Client: The target is a bacterial DUF5615 domain-containing protein, and the site is a patch of helices and loops. My binder is an antibody Fv.

Target sequence: MKLLFDHNLSPRLVDRLADMYPNSQHLFLISLDQADDLTVWEYARQSGFTVVTRDADFNELSILRGFPPKVIWIRYGNCSTRQIEEILRSHVEDIQAFDKNPDLGVLTLY

Starting Fv: VH: QVQLQESGPGLVKPSQTLSLTCSFSGFSLSDPADQAGWIRQPSGKGLEWLAHITFIDYTLYNPSLKSRLTISKDTSKNQVSLKITSVTAADTAVYFCAHIGGNTGGFDYWGQGTLVTVSS VL: DIQMTQSTSSLSASVGDRVTITCRASQSIRGYLNWYQQKPGKAVKLLIYYSDLLASGVPSRFSGSGSGTDYTLTISSLQQEDFATYFCQQGYGGTWTFGQGTKLEIK

A model of the two together, with the target as the first chain:
Amino acid sequence: MKLLFDHNLSPRLVDRLADMYPNSQHLFLISLDQADDLTVWEYARQSGFTVVTRDADFNELSILRGFPPKVIWIRYGNCSTRQIEEILRSHVEDIQAFDKNPDLGVLTLY
Amino acid sequence: QVQLQESGPGLVKPSQTLSLTCSFSGFSLSDPADQAGWIRQPSGKGLEWLAHITFIDYTLYNPSLKSRLTISKDTSKNQVSLKITSVTAADTAVYFCAHIGGNTGGFDYWGQGTLVTVSS
Amino acid sequence: DIQMTQSTSSLSASVGDRVTITCRASQSIRGYLNWYQQKPGKAVKLLIYYSDLLASGVPSRFSGSGSGTDYTLTISSLQQEDFATYFCQQGYGGTWTFGQGTKLEIK
Repeated sequence: MKLLFDHNLSPRLVDRLADMYPNSQHLFLISLDQADDLTVWEYARQSGFTVVTRDADFNELSILRGFPPKVIWIRYGNCSTRQIEEILRSHVEDIQAFDKNPDLGVLTLY
Repeated sequence: QVQLQESGPGLVKPSQTLSLTCSFSGFSLSDPADQAGWIRQPSGKGLEWLAHITFIDYTLYNPSLKSRLTISKDTSKNQVSLKITSVTAADTAVYFCAHIGGNTGGFDYWGQGTLVTVSS
Repeated sequence: DIQMTQSTSSLSASVGDRVTITCRASQSIRGYLNWYQQKPGKAVKLLIYYSDLLASGVPSRFSGSGSGTDYTLTISSLQQEDFATYFCQQGYGGTWTFGQGTKLEIK
């Protein structure tokens, strides 16, 4: 499973999580950080990413357009990058089960 | 082994269109992580970003020059091209092609550059 | 456009010195700042990306720091091969702009 981090999350997560989520990416690193959400959605679909976001907008896109891509929606309150990293590490079994589930498009973490 | 090589006309007359081609190896613009772009440097001056292009043809342009710039790619030939319309003496510079790697988000490999002179 | 200012255009130092080059943005760029090295006759080299991450193959004597509008490149022990011009570049906001460069001259 490879993750695509949106602009509200740090590019440092790509390297920090490479042991657990190899081949992950951040929108800034591929010059899509200013692209509209539909452009990002189509890129993630074509490239096989699971979108990781703090925004409701990708959950709304999942409802309207379906999946893939799947979405991990981080709804924890104010979080540092280290805390986001720990959330994704501690939920790895839930995330793996979510990835294999053909009926779920959004996993909410809170 | 990422390598890039610029090809250009050397001399262009004012008001004409400047066309540049970059041939590259060691990466492909069919890979979502890889991008290519153009930077220029007038003699004795700093670097100026012009444009870059992604796998999905999402393009970014220097807004001060956007009306005159067109970047395009030919993935089957491993080429990226830049056109600058209505050139003036201010467009005289060394033009660089460069790779943007998905692990850095910066210009991590550069060509040697090609001098373009705009002169009547 | 976000303007990038390198207040020092030329800097002289000796081999072994600690050197700091500064770069200021006209507004916050949230760490989206890269550093490059340009030498005559050589390809331009990426040194630092995202304010403080070292590019592949770059010696550990190079480091970056900063946040918001103020960023620095540090060379902890200057070597003969570090004679070059150094540029900062911001990638925030969908436009990319370079500072005017700082030429590092070795005494």

How do they meet?

Consultant: Every structure and binding outcome here is predicted, not measured. H: and L: mark the antibody's heavy and light chains, target residues have no prefix, and numbering runs sequentially along each chain.

H:Q35 lies against I30 and, like H:H52, hydrogen-bonds to S31. H:I56 and H:Y58 cover L32, H:P32 rests on Y43, and the H:G102 backbone hydrogen-bonds to Q25. L:Y32 and L:Y50 meet P11, while L:D52 forms a salt bridge with R12.

Client: What does L:W96R do?

Consultant: It is predicted to improve binding. In CDR-L3, tryptophan only grazes S31, whereas arginine hydrogen-bonds to it, so a flexible polar group may suit this serine better. H:L60 also settles against S31, and the H:P32 backbone gains a hydrogen bond to Y43. This design becomes the parent sequence, the best so far and the base for further mutations.

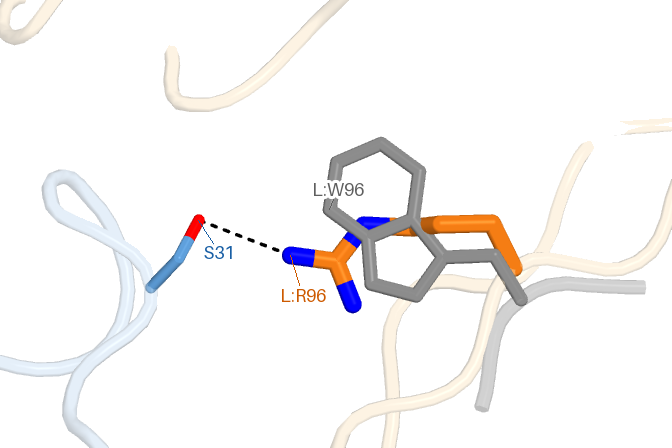
L:W96R beside S31, with the old side chain gray, the new one orange and target residues blue. Each close-up shows one of several predicted models, with close polar atoms joined by dashes; the text counts only contacts that most of the models share.

Client: And H:G105I, in CDR-H3?

Consultant: The calculation strongly disfavors it. The glycine just brushes L29, and with isoleucine the antibody cannot be placed reliably. There may be no room for a branched side chain, but there are no contacts to confirm that. The parent sequence stays.

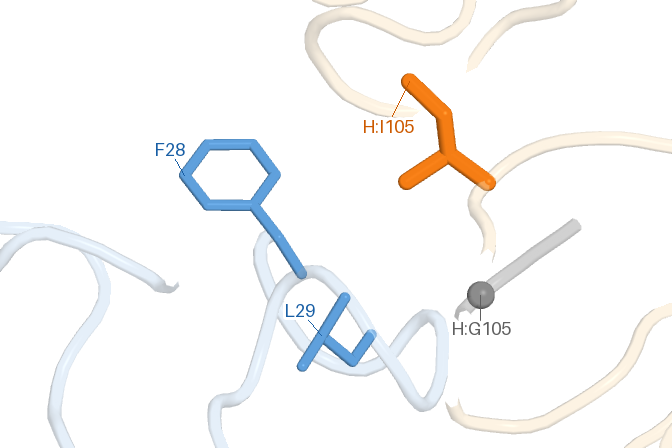
H:G105I with target residues F28 and L29.

Client: What about H:D31N, L:G91A and L:G93K together?

Consultant: They are expected to enhance affinity, and all three join the parent sequence. In CDR-L3, two glycines that hardly reach the target give way to L:A91, resting on F28, and L:K93, lying along Q34. A methyl group and lysine's long carbon chain plausibly fill spare space. Position H:31, in CDR-H1, has no lasting contact either way, and L:R96 loses its hydrogen bond to S31. No single mutation can take the credit.

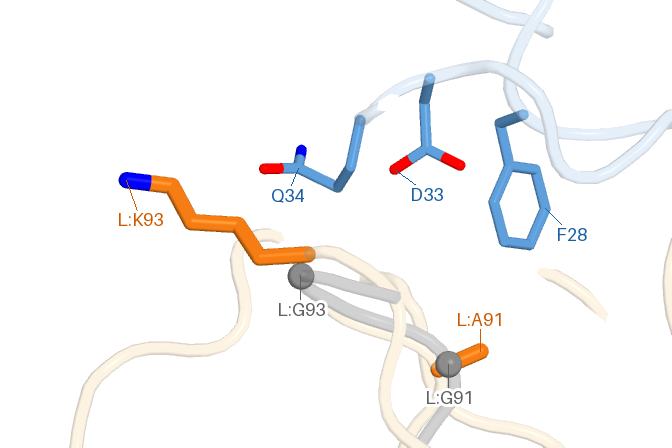
L:G93K and L:G91A with target residues F28, D33 and Q34.

Client: How does H:Q35G with H:L60H fare?

Consultant: That pair is predicted to destabilize the complex severely and is dropped. In CDR-H1, glutamine lies against I30 and hydrogen-bonds to S31 and the L29 backbone; glycine does none of this. In CDR-H2, histidine trades leucine's contact with S31 for a faint one with Q34. Some contacts form elsewhere, but H:P32 leaves Y43 and S47. Either mutation could be responsible.

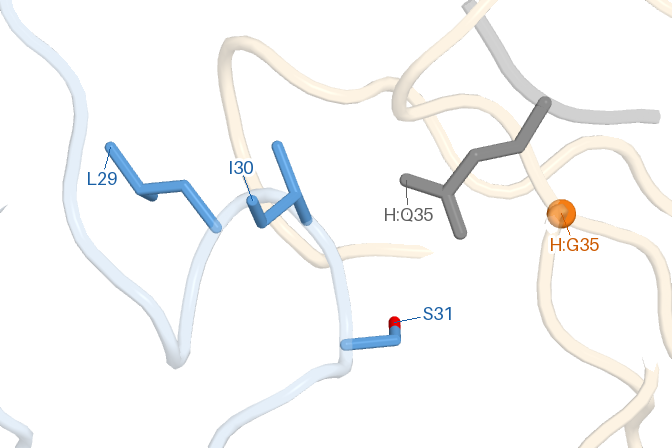
H:Q35G with target residues L29, I30 and S31.

Client: What happens with L:G94L, in CDR-L3?

Consultant: It is expected to reduce affinity sharply, so glycine stays. Leucine leans on Q34, which glycine only skims, but L:K93 loses that same residue, and H:P32 loses its Y43 hydrogen bond and S47 contact. Despite gains elsewhere, the added bulk seems to displace useful interactions.

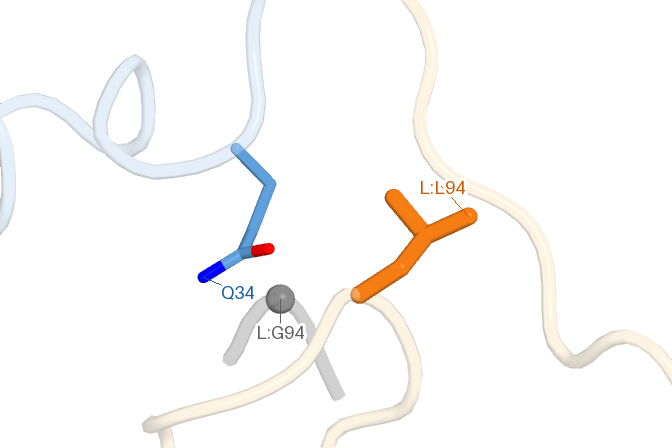
L:G94L with target residue Q34.

Client: And H:L60N?

Consultant: This design is predicted to impair binding and is set aside. Asparagine is close to leucine in size but polar, and it scarcely reaches S31. A new hydrogen bond from L:S51 to R12 apparently cannot make up for the lost packing.

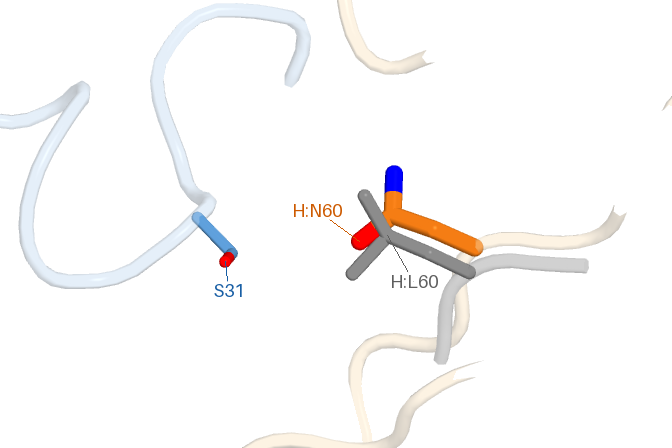
H:L60N with target residue S31.

Client: What of H:L60A combined with H:G102F?

Consultant: It is heavily disfavored by the calculation, and neither is kept. Alanine meets Q34 instead of S31. In CDR-H3, phenylalanine presses against Q25 and I30, but glycine's backbone hydrogen bond to Q25 is gone. The antibody shifts, adding CDR-H2 contacts with L32 and Q34 while H:P32 comes away from Y43 and S47. That rearrangement may be the cost, though I cannot assign it to one mutation.

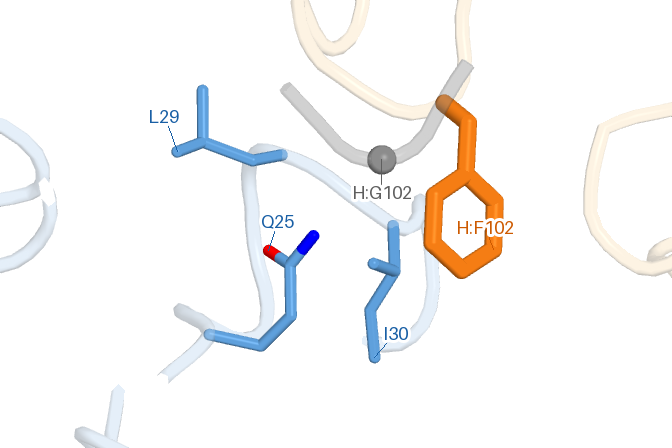
H:G102F with target residues Q25, L29 and I30.

Client: And H:Q35G alone?

Consultant: It is predicted to impair binding greatly, so it is rejected. The contacts with L29, I30 and S31 vanish again, as do the hydrogen bonds from H:H52 to S31 and H:P32 to Y43. New bonds to Q34 and Q25 appear not to compensate. A side chain here probably supports the surrounding interface, and its removal could account for the earlier pair's result.

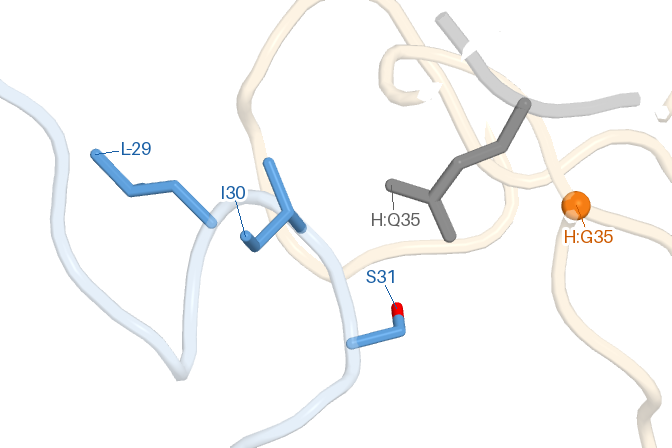
H:Q35G beside target residues L29, I30 and S31.

Client: How about H:L60S?

Consultant: Serine is expected to reduce affinity, and leucine remains. The contact with S31 disappears with nothing in its place. As with asparagine, this suggests that leucine's nonpolar bulk fits better than a polar group.

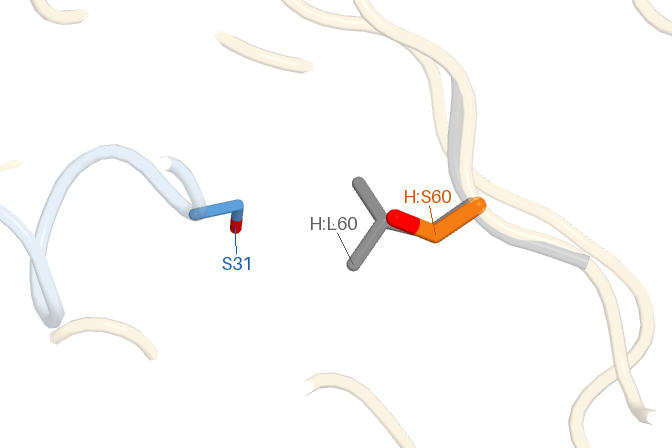
H:L60S with target residue S31.

Client: What does H:Y58R do in CDR-H2?

Consultant: It is predicted to destabilize the complex and is not adopted. Tyrosine covers both L32 and A35, while arginine keeps only A35, and H:P32 loses hold of Y43 and S47. A flat ring likely suits this nonpolar patch better than a flexible, charged chain.

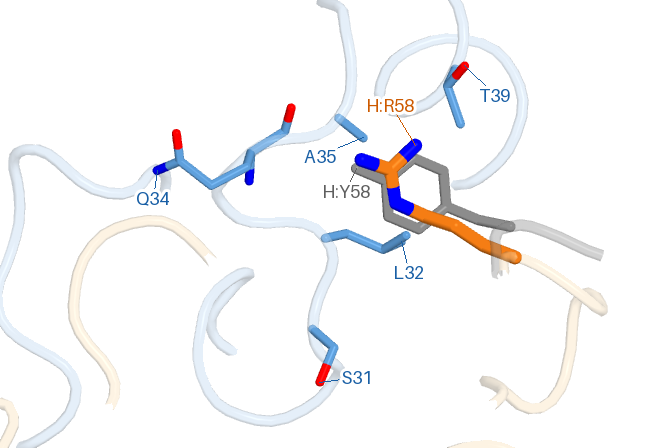
H:Y58R with target residues including L32, A35 and T39.

Client: And H:Y58F with L:Y32A?

Consultant: Together they are expected to reduce affinity substantially, leaving the parent sequence unchanged. Phenylalanine preserves the contacts with L32 and A35. In CDR-L1, alanine keeps F28 but gives up P11. H:L60 also leaves S31, although hydrogen bonds form to R12 and S31. Losing the ring against P11 is a plausible cause, but this design does not isolate it.

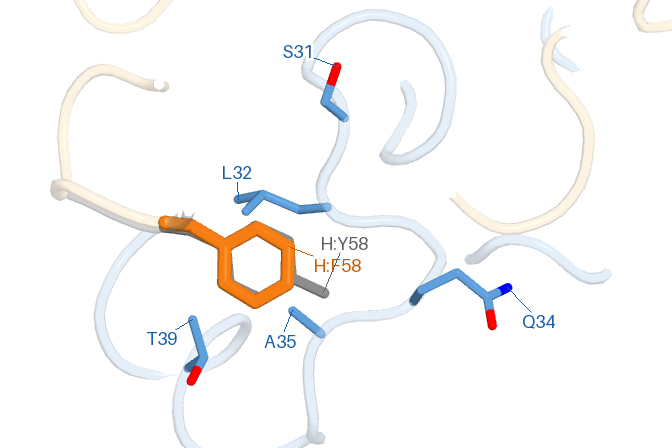
H:Y58F with target residues including L32, A35 and T39.

Client: What about H:T104M plus L:K93S?

Consultant: The calculation strongly disfavors them, so both are discarded. In CDR-H3, threonine grazes F28 and L29, and methionine grazes only L29. Serine retains little of lysine's contact with Q34, and H:L60 slips off S31. The lost packing may outweigh gains at L29, I30 and Q34, though the contacts do not clearly explain so large a drop.

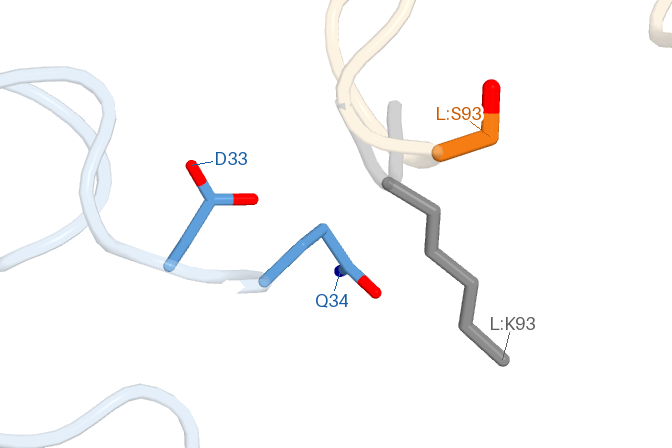
L:K93S with target residues D33 and Q34.

Client: How do H:Y58R, H:G101L and H:N103S do together?

Consultant: They are predicted to impair binding severely, and none is retained. In the parent sequence, H:Y58 covers L32 and A35, while the two CDR-H3 residues lightly touch L29. The mutant has no dependable placement, so its contacts cannot be read. H:Y58R is already disfavored alone, and the larger drop suggests that the CDR-H3 mutations add to the harm.

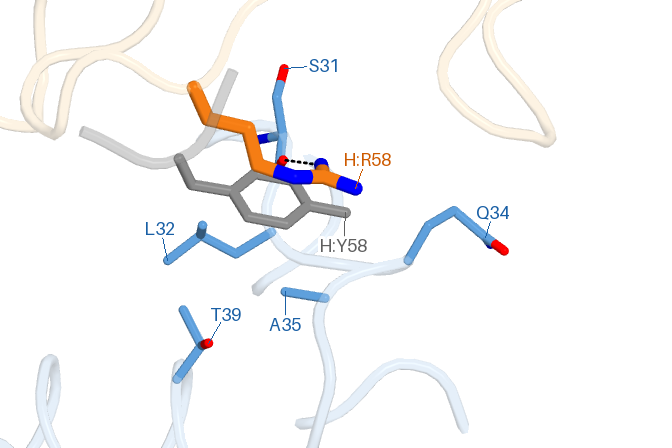
H:Y58R beside target residues including L32, Q34 and A35.

Client: And H:Q35L with L:R30S?

Consultant: This pair is predicted to stabilize the complex and enters the parent sequence. Leucine gives up glutamine's hydrogen bonds but still lies against I30. Set beside the glycine result, that suggests packing matters more here than polarity. Position L:30, in CDR-L1, makes no lasting contact before or after, though its contribution cannot be excluded. H:Y58 also reaches T39, and L:R96 regains its hydrogen bond to S31.

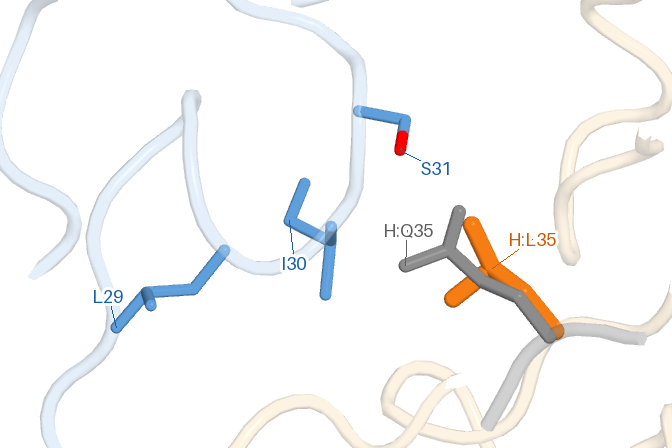
H:Q35L with target residues L29, I30 and S31.

Client: What does H:P32W do in CDR-H1?

Consultant: It is expected to reduce affinity greatly, so proline stays. Tryptophan keeps the backbone hydrogen bond to Y43 and the packing against Y43 and S47, and adds F49, while H:Y58 loses T39. Those contacts hardly explain the result; proline's rigidity may help shape the loop.

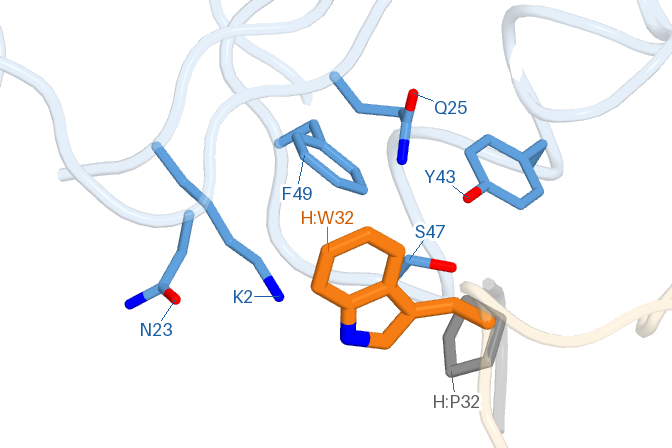
H:P32W with target residues including Y43, S47 and F49.

Client: Which design is best overall?

Consultant: The one carrying H:D31N, H:Q35L, L:R30S, L:G91A, L:G93K and L:W96R. It is predicted to improve binding greatly over the start, and its interface is modelled with confidence.

Its sequence: VH: QVQLQESGPGLVKPSQTLSLTCSFSGFSLSNPADLAGWIRQPSGKGLEWLAHITFIDYTLYNPSLKSRLTISKDTSKNQVSLKITSVTAADTAVYFCAHIGGNTGGFDYWGQGTLVTVSS VL: DIQMTQSTSSLSASVGDRVTITCRASQSISGYLNWYQQKPGKAVKLLIYYSDLLASGVPSRFSGSGSGTDYTLTISSLQQEDFATYFCQQAYKGTRTFGQGTKLEIK

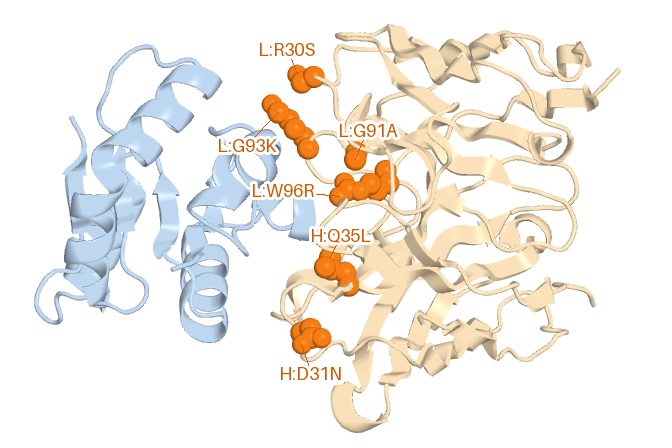
The whole final complex, with the target pale blue, the binder pale orange and side chains that differ from the start as orange spheres.

Client: So what does this target want from a binder?

Consultant: The predictions favor close packing along the stretch from F28 to A35. That means leucine at H:35 against I30, leucine at H:60 against S31, and H:I56 with an aromatic H:58 over L32. H:H52 and L:R96 supply hydrogen bonds to S31. A small L:A91 on F28 and a long L:K93 on Q34 are favored as part of a group. Around these, H:P32 and H:F55 meet Y43, L:Y32 and L:Y50 cover P11, and acidic L:D52 pairs with R12.

The predictions argue against removing the side chain at H:35, putting small polar residues at H:60 or arginine at H:58, and adding bulk at H:32, H:105 or L:94. The glycines at H:101 and H:102 also look worth keeping, though that evidence comes from combined mutations. An added contact is often disfavored when it comes at the expense of existing ones.